Biochemist: A phenylalanine juts from an aromatic loop on our target, a bacterial lipocalin/cytosolic fatty-acid binding domain-containing protein. Its partner is a 69-residue minibinder.

The target sequence: MSIKREGIQIICDLDLKRYLGNWYEIGRLPLKSEKGMDNITAIYNLKKNGKIEVVNSGYKKGKKKGIRGSAWVNDEKCTGALLVRFFWPFKSEYNVIKIEKEYRYAVVMGETKDNLWILNRSPQMDESIYNDIIRFLDEKGFEVDKIINPMQDKS

The starting binder: QLSAAEIFSDFFASSDAGERLLFLSEDPEIIDAVRQYQAEHPEVLKDPEREFELLDENGKDVTFEEFLQ

Here is the predicted structure of the unmutated complex.
Amino acid sequence: MSIKREGIQIICDLDLKRYLGNWYEIGRLPLKSEKGMDNITAIYNLKKNGKIEVVNSGYKKGKKKGIRGSAWVNDEKCTGALLVRFFWPFKSEYNVIKIEKEYRYAVVMGETKDNLWILNRSPQMDESIYNDIIRFLDEKGFEVDKIINPMQDKS
Amino acid sequence: QLSAAEIFSDFFASSDAGERLLFLSEDPEIIDAVRQYQAEHPEVLKDPEREFELLDENGKDVTFEEFLQ
């Protein structure tokens, strides 16, 4: 199954069970007011109703804050194209566009190329791997010069 | 000028809403929009499936007002 978002192929055979667990945000395209937040993580777990529990967390001035939401596959024909909801009735797209073969990193986009996350199983990513991801994104037309790298120093 | 409902919709319909909520104390316009939405939609506050779940430093569920503190 081939599904694209803004010309970018989504991973339609994502193994959701392998995708679960803890992810560190090591890169993103910026929000308007993002100053002061660091050590951003996402934790994904399977719920009894078949949806995915999403917990996003971050630290600001040494204080941890979090939000819980839900994610689910938009169309069973493409398991890497999800919908995420943190506040009813609003939902947004979560599209996995690149996954490392052992699920050690993932690249995710939203509805447009303005929404981008680079996720890693460890708080640090090898420079050569990161550069390969940046080259991929640049070739796909993302604004790679605007990517920010949140600090990851709290385990 | 965007209405509170338009501000609320733009904020929560975006792909990055989950991270933007972590910055709520930085944006009084978003705070006011959330408060107005809750006032206009009291059914949200009474429905566990519709209430968004904010967490303190211990992972404990807190109210929107507690989260801002």

Structural biologist: That is target F87. Every structure and outcome here is computed by a prediction model, not measured.

Biochemist: Take F8L+D16N. Binder F8 rests against target F87 and F90, and D16 against target L31 and W117. What happens?

Structural biologist: The modelled interface improves greatly, making this candidate the incumbent, the design we build on and compare with. L8 keeps both aromatic partners, and N16 hydrogen-bonds to target E34. Removing a negative charge near that glutamate may help, though neither change is isolated.

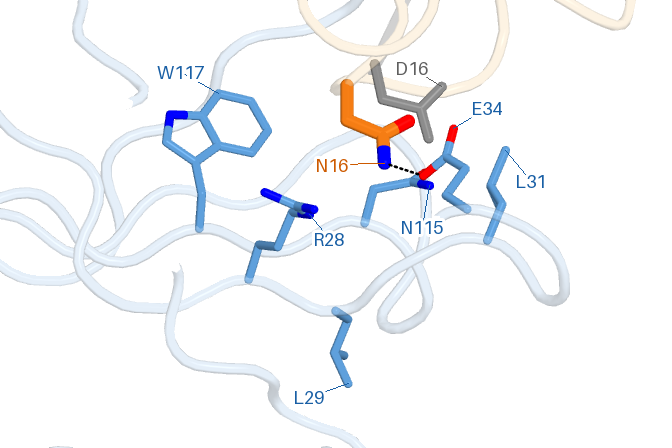
D16N near target L31, E34 and W117, with the old side chain gray, the new one orange and target residues blue. In every panel, a dashed line is a polar contact in that particular model; the discussion ignores those that don't recur across predictions.

Biochemist: And F12L+F52H+E57R? F12 and F52 both touch target F87, while E57 pairs backbones with target K64.

Structural biologist: Predicted binding is sharply reduced. No reliable pose emerges, so I can only suspect a loss of hydrophobic cover around target F87.

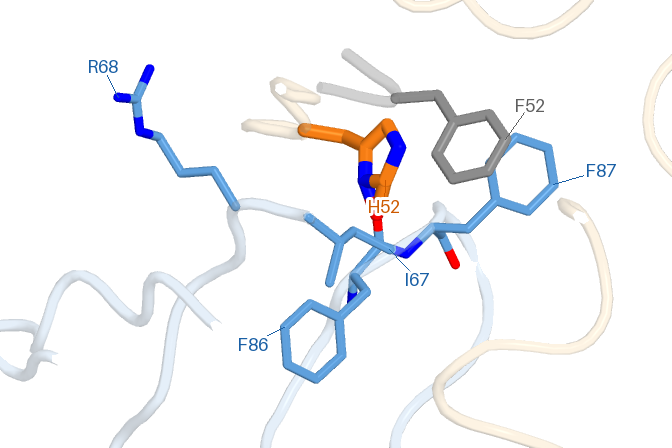
F52H beside target F86 and F87.

Biochemist: In L22F+E53R, the leucine touches target M37, K65 and I67, and the glutamate forms a salt bridge with target R68.

Structural biologist: This comes out ahead in the prediction and becomes the incumbent. F22 reaches target Y59 and K60. R53 keeps the backbone pairing with target R68 and forms a salt bridge with the target's own E53, perhaps offsetting repulsion between the arginines.

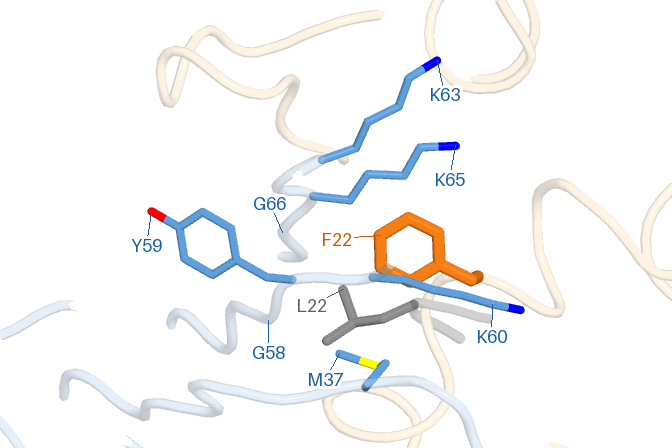
L22F among target M37, Y59, K60 and K65.

Biochemist: What about F22L+E51S+F52L? F22 sits as you describe, E51 has no steady partner, and F52 meets target F87.

Structural biologist: Predicted binding is improved, and all three changes carry forward. L22 now lies against target K35, G36 and K60, S51 grazes the aromatic loop, and L52 retains target F87. Position 52 apparently needs no ring, but credit cannot be divided.

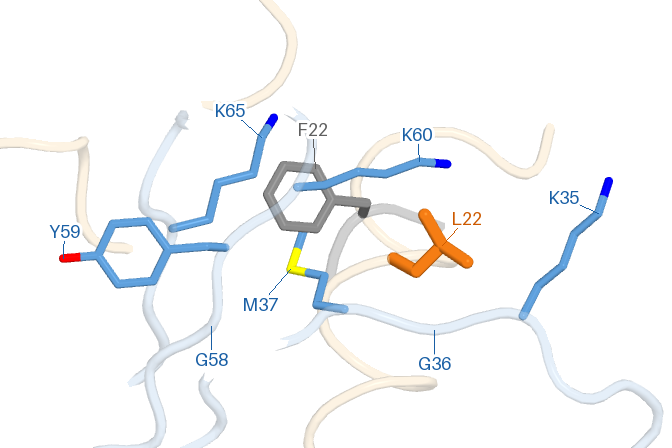
F22L with target K35, G36 and K60.

Biochemist: How does L24M+Q38N fare? L24 only brushes target I67, as Q38 does target F87.

Structural biologist: It comes out behind in the prediction. The binder shifts, M24 has no steady partner, and N38 still brushes target F87. Such marginal contacts don't explain the loss.

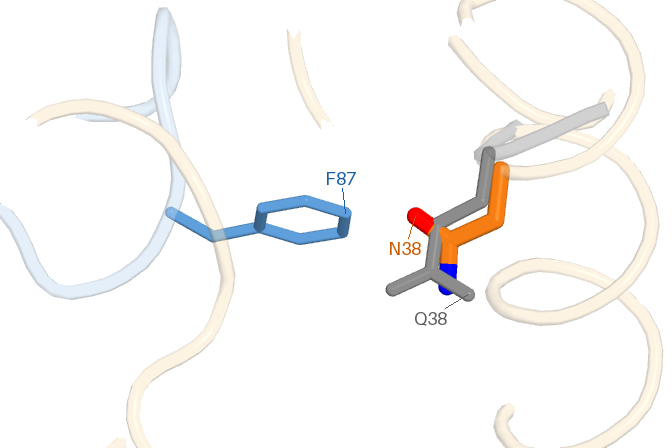
Q38N beside target F87.

Biochemist: Consider E19G+R20S. E19 lies against target P30 and hydrogen-bonds to target L31's backbone; R20 bonds to target N56 and touches target F86.

Structural biologist: The modelled interface deteriorates. G19 makes only glancing contacts and S20 no steady ones, probably because neither reaches far enough.

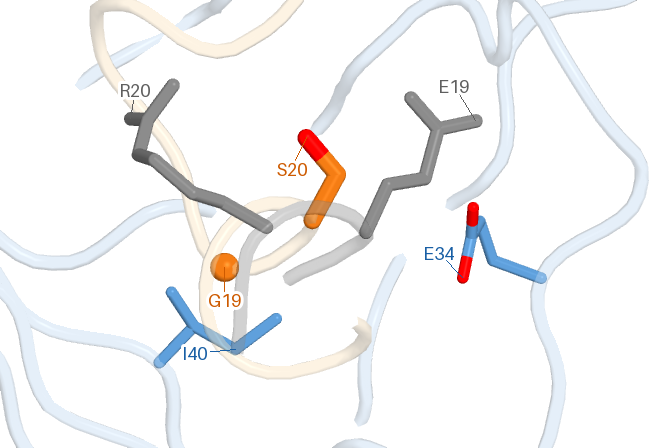
E19G+R20S near target E34 and I40, with the old binder overlaid on the new pose.

Biochemist: And N16A+L21F+L54H? N16 now touches target R28 and bonds to target L29's backbone. L21 nestles among target M37, S57 and K65 through I67, and L54 also meets I67.

Structural biologist: That candidate falls far behind in the prediction. A16 touches target W117, F21 lies against target I67 and F86, and H54 keeps target I67. Alanine cannot make the side-chain hydrogen bond, and the phenyl ring may fit leucine's niche poorly.

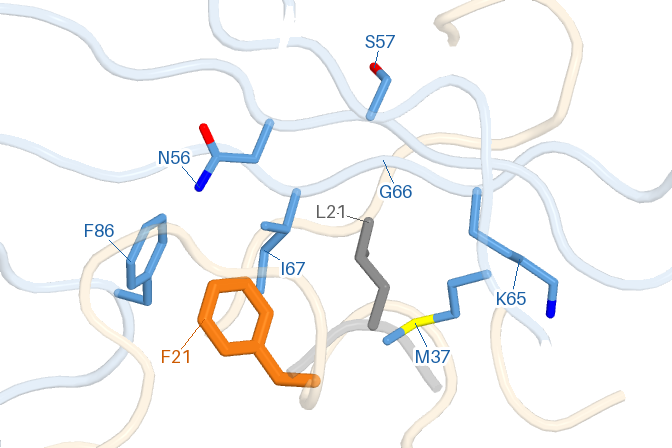
L21F among target M37, I67 and F86.

Biochemist: L21S+R53Q changes that same leucine, plus the arginine paired with target R68.

Structural biologist: Predicted binding is reduced. In a shifted pose, Q53 keeps the pairing, while S21 bonds to target N56 but leaves target M37. Serine is probably too small and polar to replace leucine there.

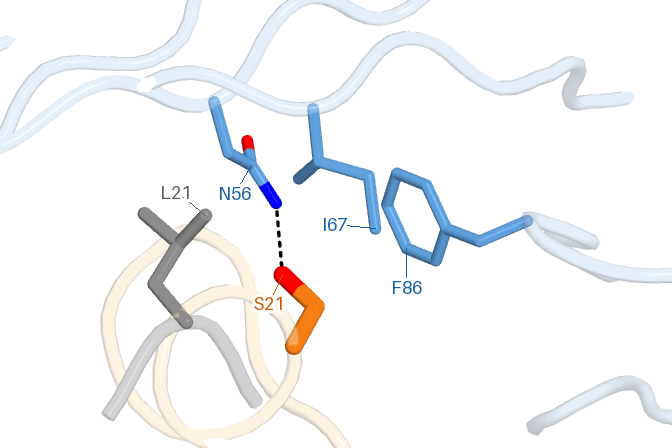
L21S near target N56, I67 and F86, with the old binder overlaid on the new pose.

Biochemist: What of N16T+D56E? N16 has its bond to target L29, and D56 skims target K64.

Structural biologist: The modelled interface deteriorates badly, leaving no trustworthy pose. Branched threonine might suit the binder's loop poorly, but there are no contacts to check.

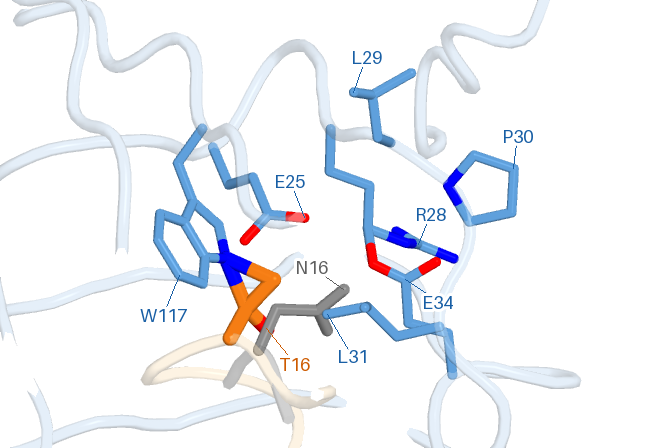
N16T with target R28, L29 and L31.

Biochemist: And N16W+E19V? Both original side chains hydrogen-bond to the target backbone, at L29 and L31.

Structural biologist: It comes out behind in the prediction. The binder moves, placing W16 against target W117 and V19 against target I40. Hydrophobic contact seemingly fails to repay the lost bonds.

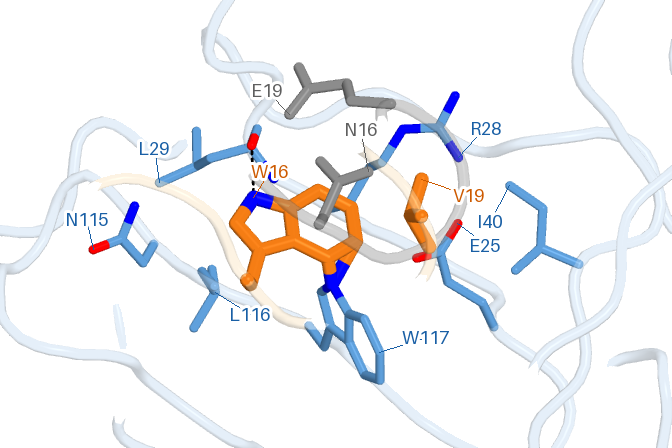
N16W+E19V near target R28, I40 and W117.

Biochemist: How about L54V+F67Q? L54 leans on target I67, and F67 on target K65.

Structural biologist: Here predicted binding is reduced. The pose changes, V54 scarcely reaches target I67, and Q67 has no steady partner. Both sites may need more nonpolar bulk.

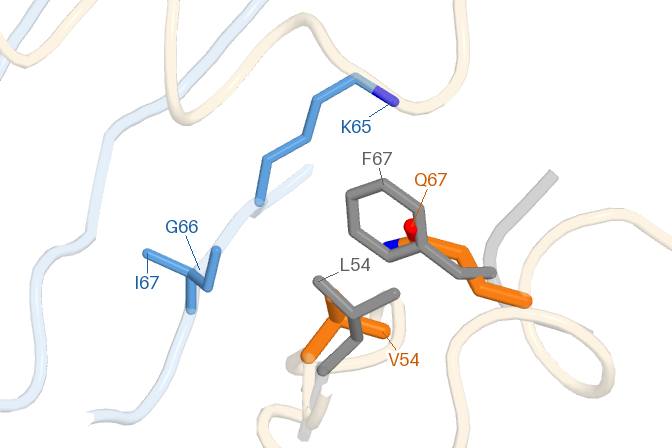
L54V+F67Q beside target K65, G66 and I67.

Biochemist: In F12M+R50V, the phenylalanine touches target F86, F87 and F90, while the arginine lies along target W88 and pairs with its backbone.

Structural biologist: The modelled interface deteriorates severely. The binder shifts, and neither new residue holds a steady contact, suggesting that one or both originals anchor the aromatic loop.

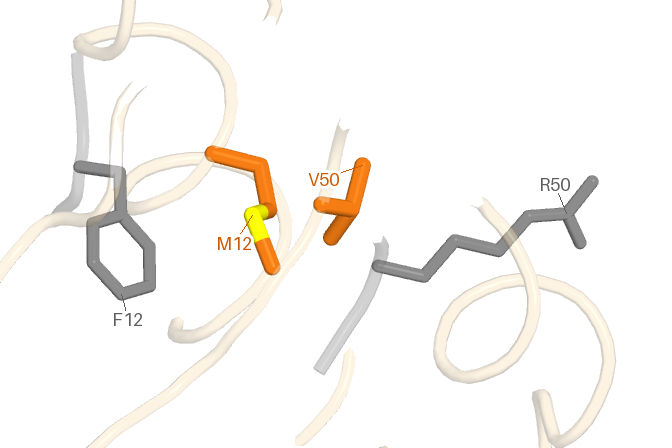
F12M+R50V, with the old binder overlaid on the new pose and no target residue close enough to draw.

Biochemist: What does R20E+L52P+L55F do? R20 bonds to target N56, L52 touches target F87, and L55 pairs backbones with target G66.

Structural biologist: This candidate lands behind in the prediction. P52 and F55 keep those partners, and F55 adds target V55 and I67, but E20 trades its bond for contact with target L31. The charge reversal or proline's rigidity could outweigh the added packing.

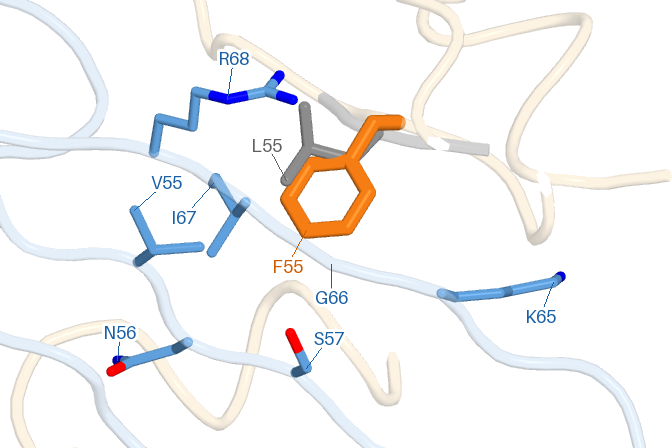
L55F among target V55, G66, I67 and R68.

Biochemist: And N16G+S25Q+R50N? The originals contact target L29, K65 and W88, respectively.

Structural biologist: Predicted binding is reduced. N50 retains target W88 in a shifted pose, Q25 only grazes target K65, and G16 bonds through its backbone to target S92. Glycine may loosen the binder's loop.

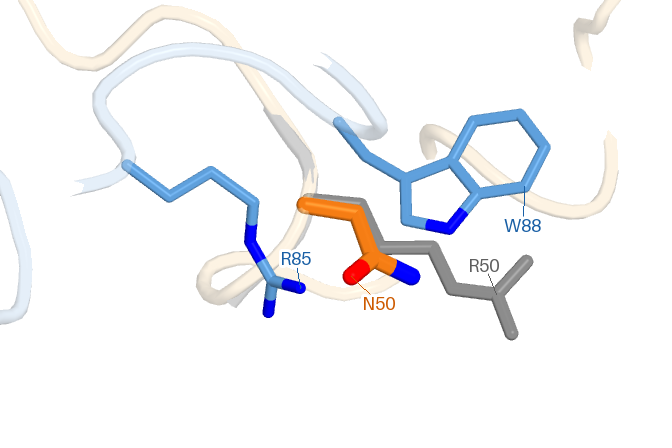
R50N beside target R85 and W88.

Biochemist: Take L22W+E49I+R53W. L22 touches target K35, G36 and K60; E49 has a salt bridge to target K47 and a hydrogen bond to target S70; R53 pairs with target R68.

Structural biologist: It comes out far behind in the prediction. W53 keeps the pairing, but the binder moves, W22 meets target E34, and I49 merely skims target R85. Lost polar bonds and tryptophan's bulk are both plausible causes.

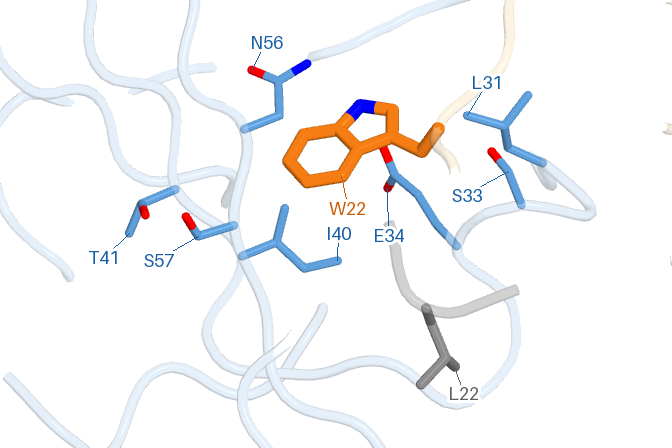
L22W near target L31, E34 and I40, with the old binder overlaid on the new pose.

Biochemist: And E19M+Q38I+V44I? E19 bonds to target L31, while V44 touches target F87 and Q38 brushes it.

Structural biologist: Predicted binding is greatly reduced. I38 still brushes target F87 and I44 adds target W88, but the pose shifts and M19 sits against target N56. Losing glutamate's hydrogen bond may contribute.

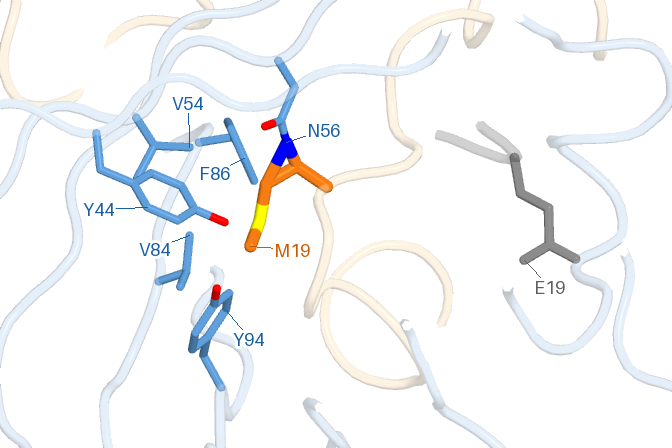
E19M near target N56 and F86, with the old binder overlaid on the new pose.

Biochemist: Which candidate ranks highest overall?

Structural biologist: The incumbent carrying F8L+D16N+E51S+F52L+E53R, with position 22 back at leucine. It is far ahead of the start in the prediction, with a confidently modelled interface.

Its sequence: QLSAAEILSDFFASSNAGERLLFLSEDPEIIDAVRQYQAEHPEVLKDPERSLRLLDENGKDVTFEEFLQ

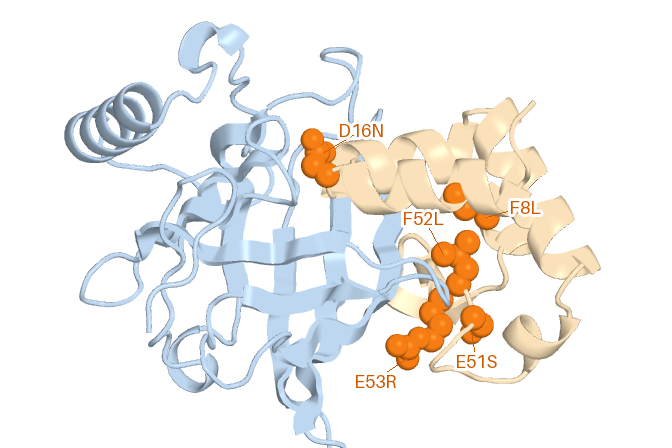
The final complex, target pale blue and binder pale orange, with side chains that differ from the start as orange spheres.

Biochemist: So what does this target want from a binder?

Structural biologist: The changes come in groups, so individual preferences are inferred. The predictions favor hydrophobic cover for target F87 and its loop from binder L8, F12, Y37, V44 and L52, with R50 alongside target W88. They favor backbone pairing from binder positions 53, 55 and 57 to target R68, G66 and K64, with binder leucines 21 and 54 against target I67.

They also favor polar side chains that make specific bonds: binder N16 and E19 to the target backbone, R20 to target N56, and E49 to target K47. They disfavor trading those bonds for greasy bulk, shrinking those leucines or swapping them for rings, and stripping contacts from the aromatic loop.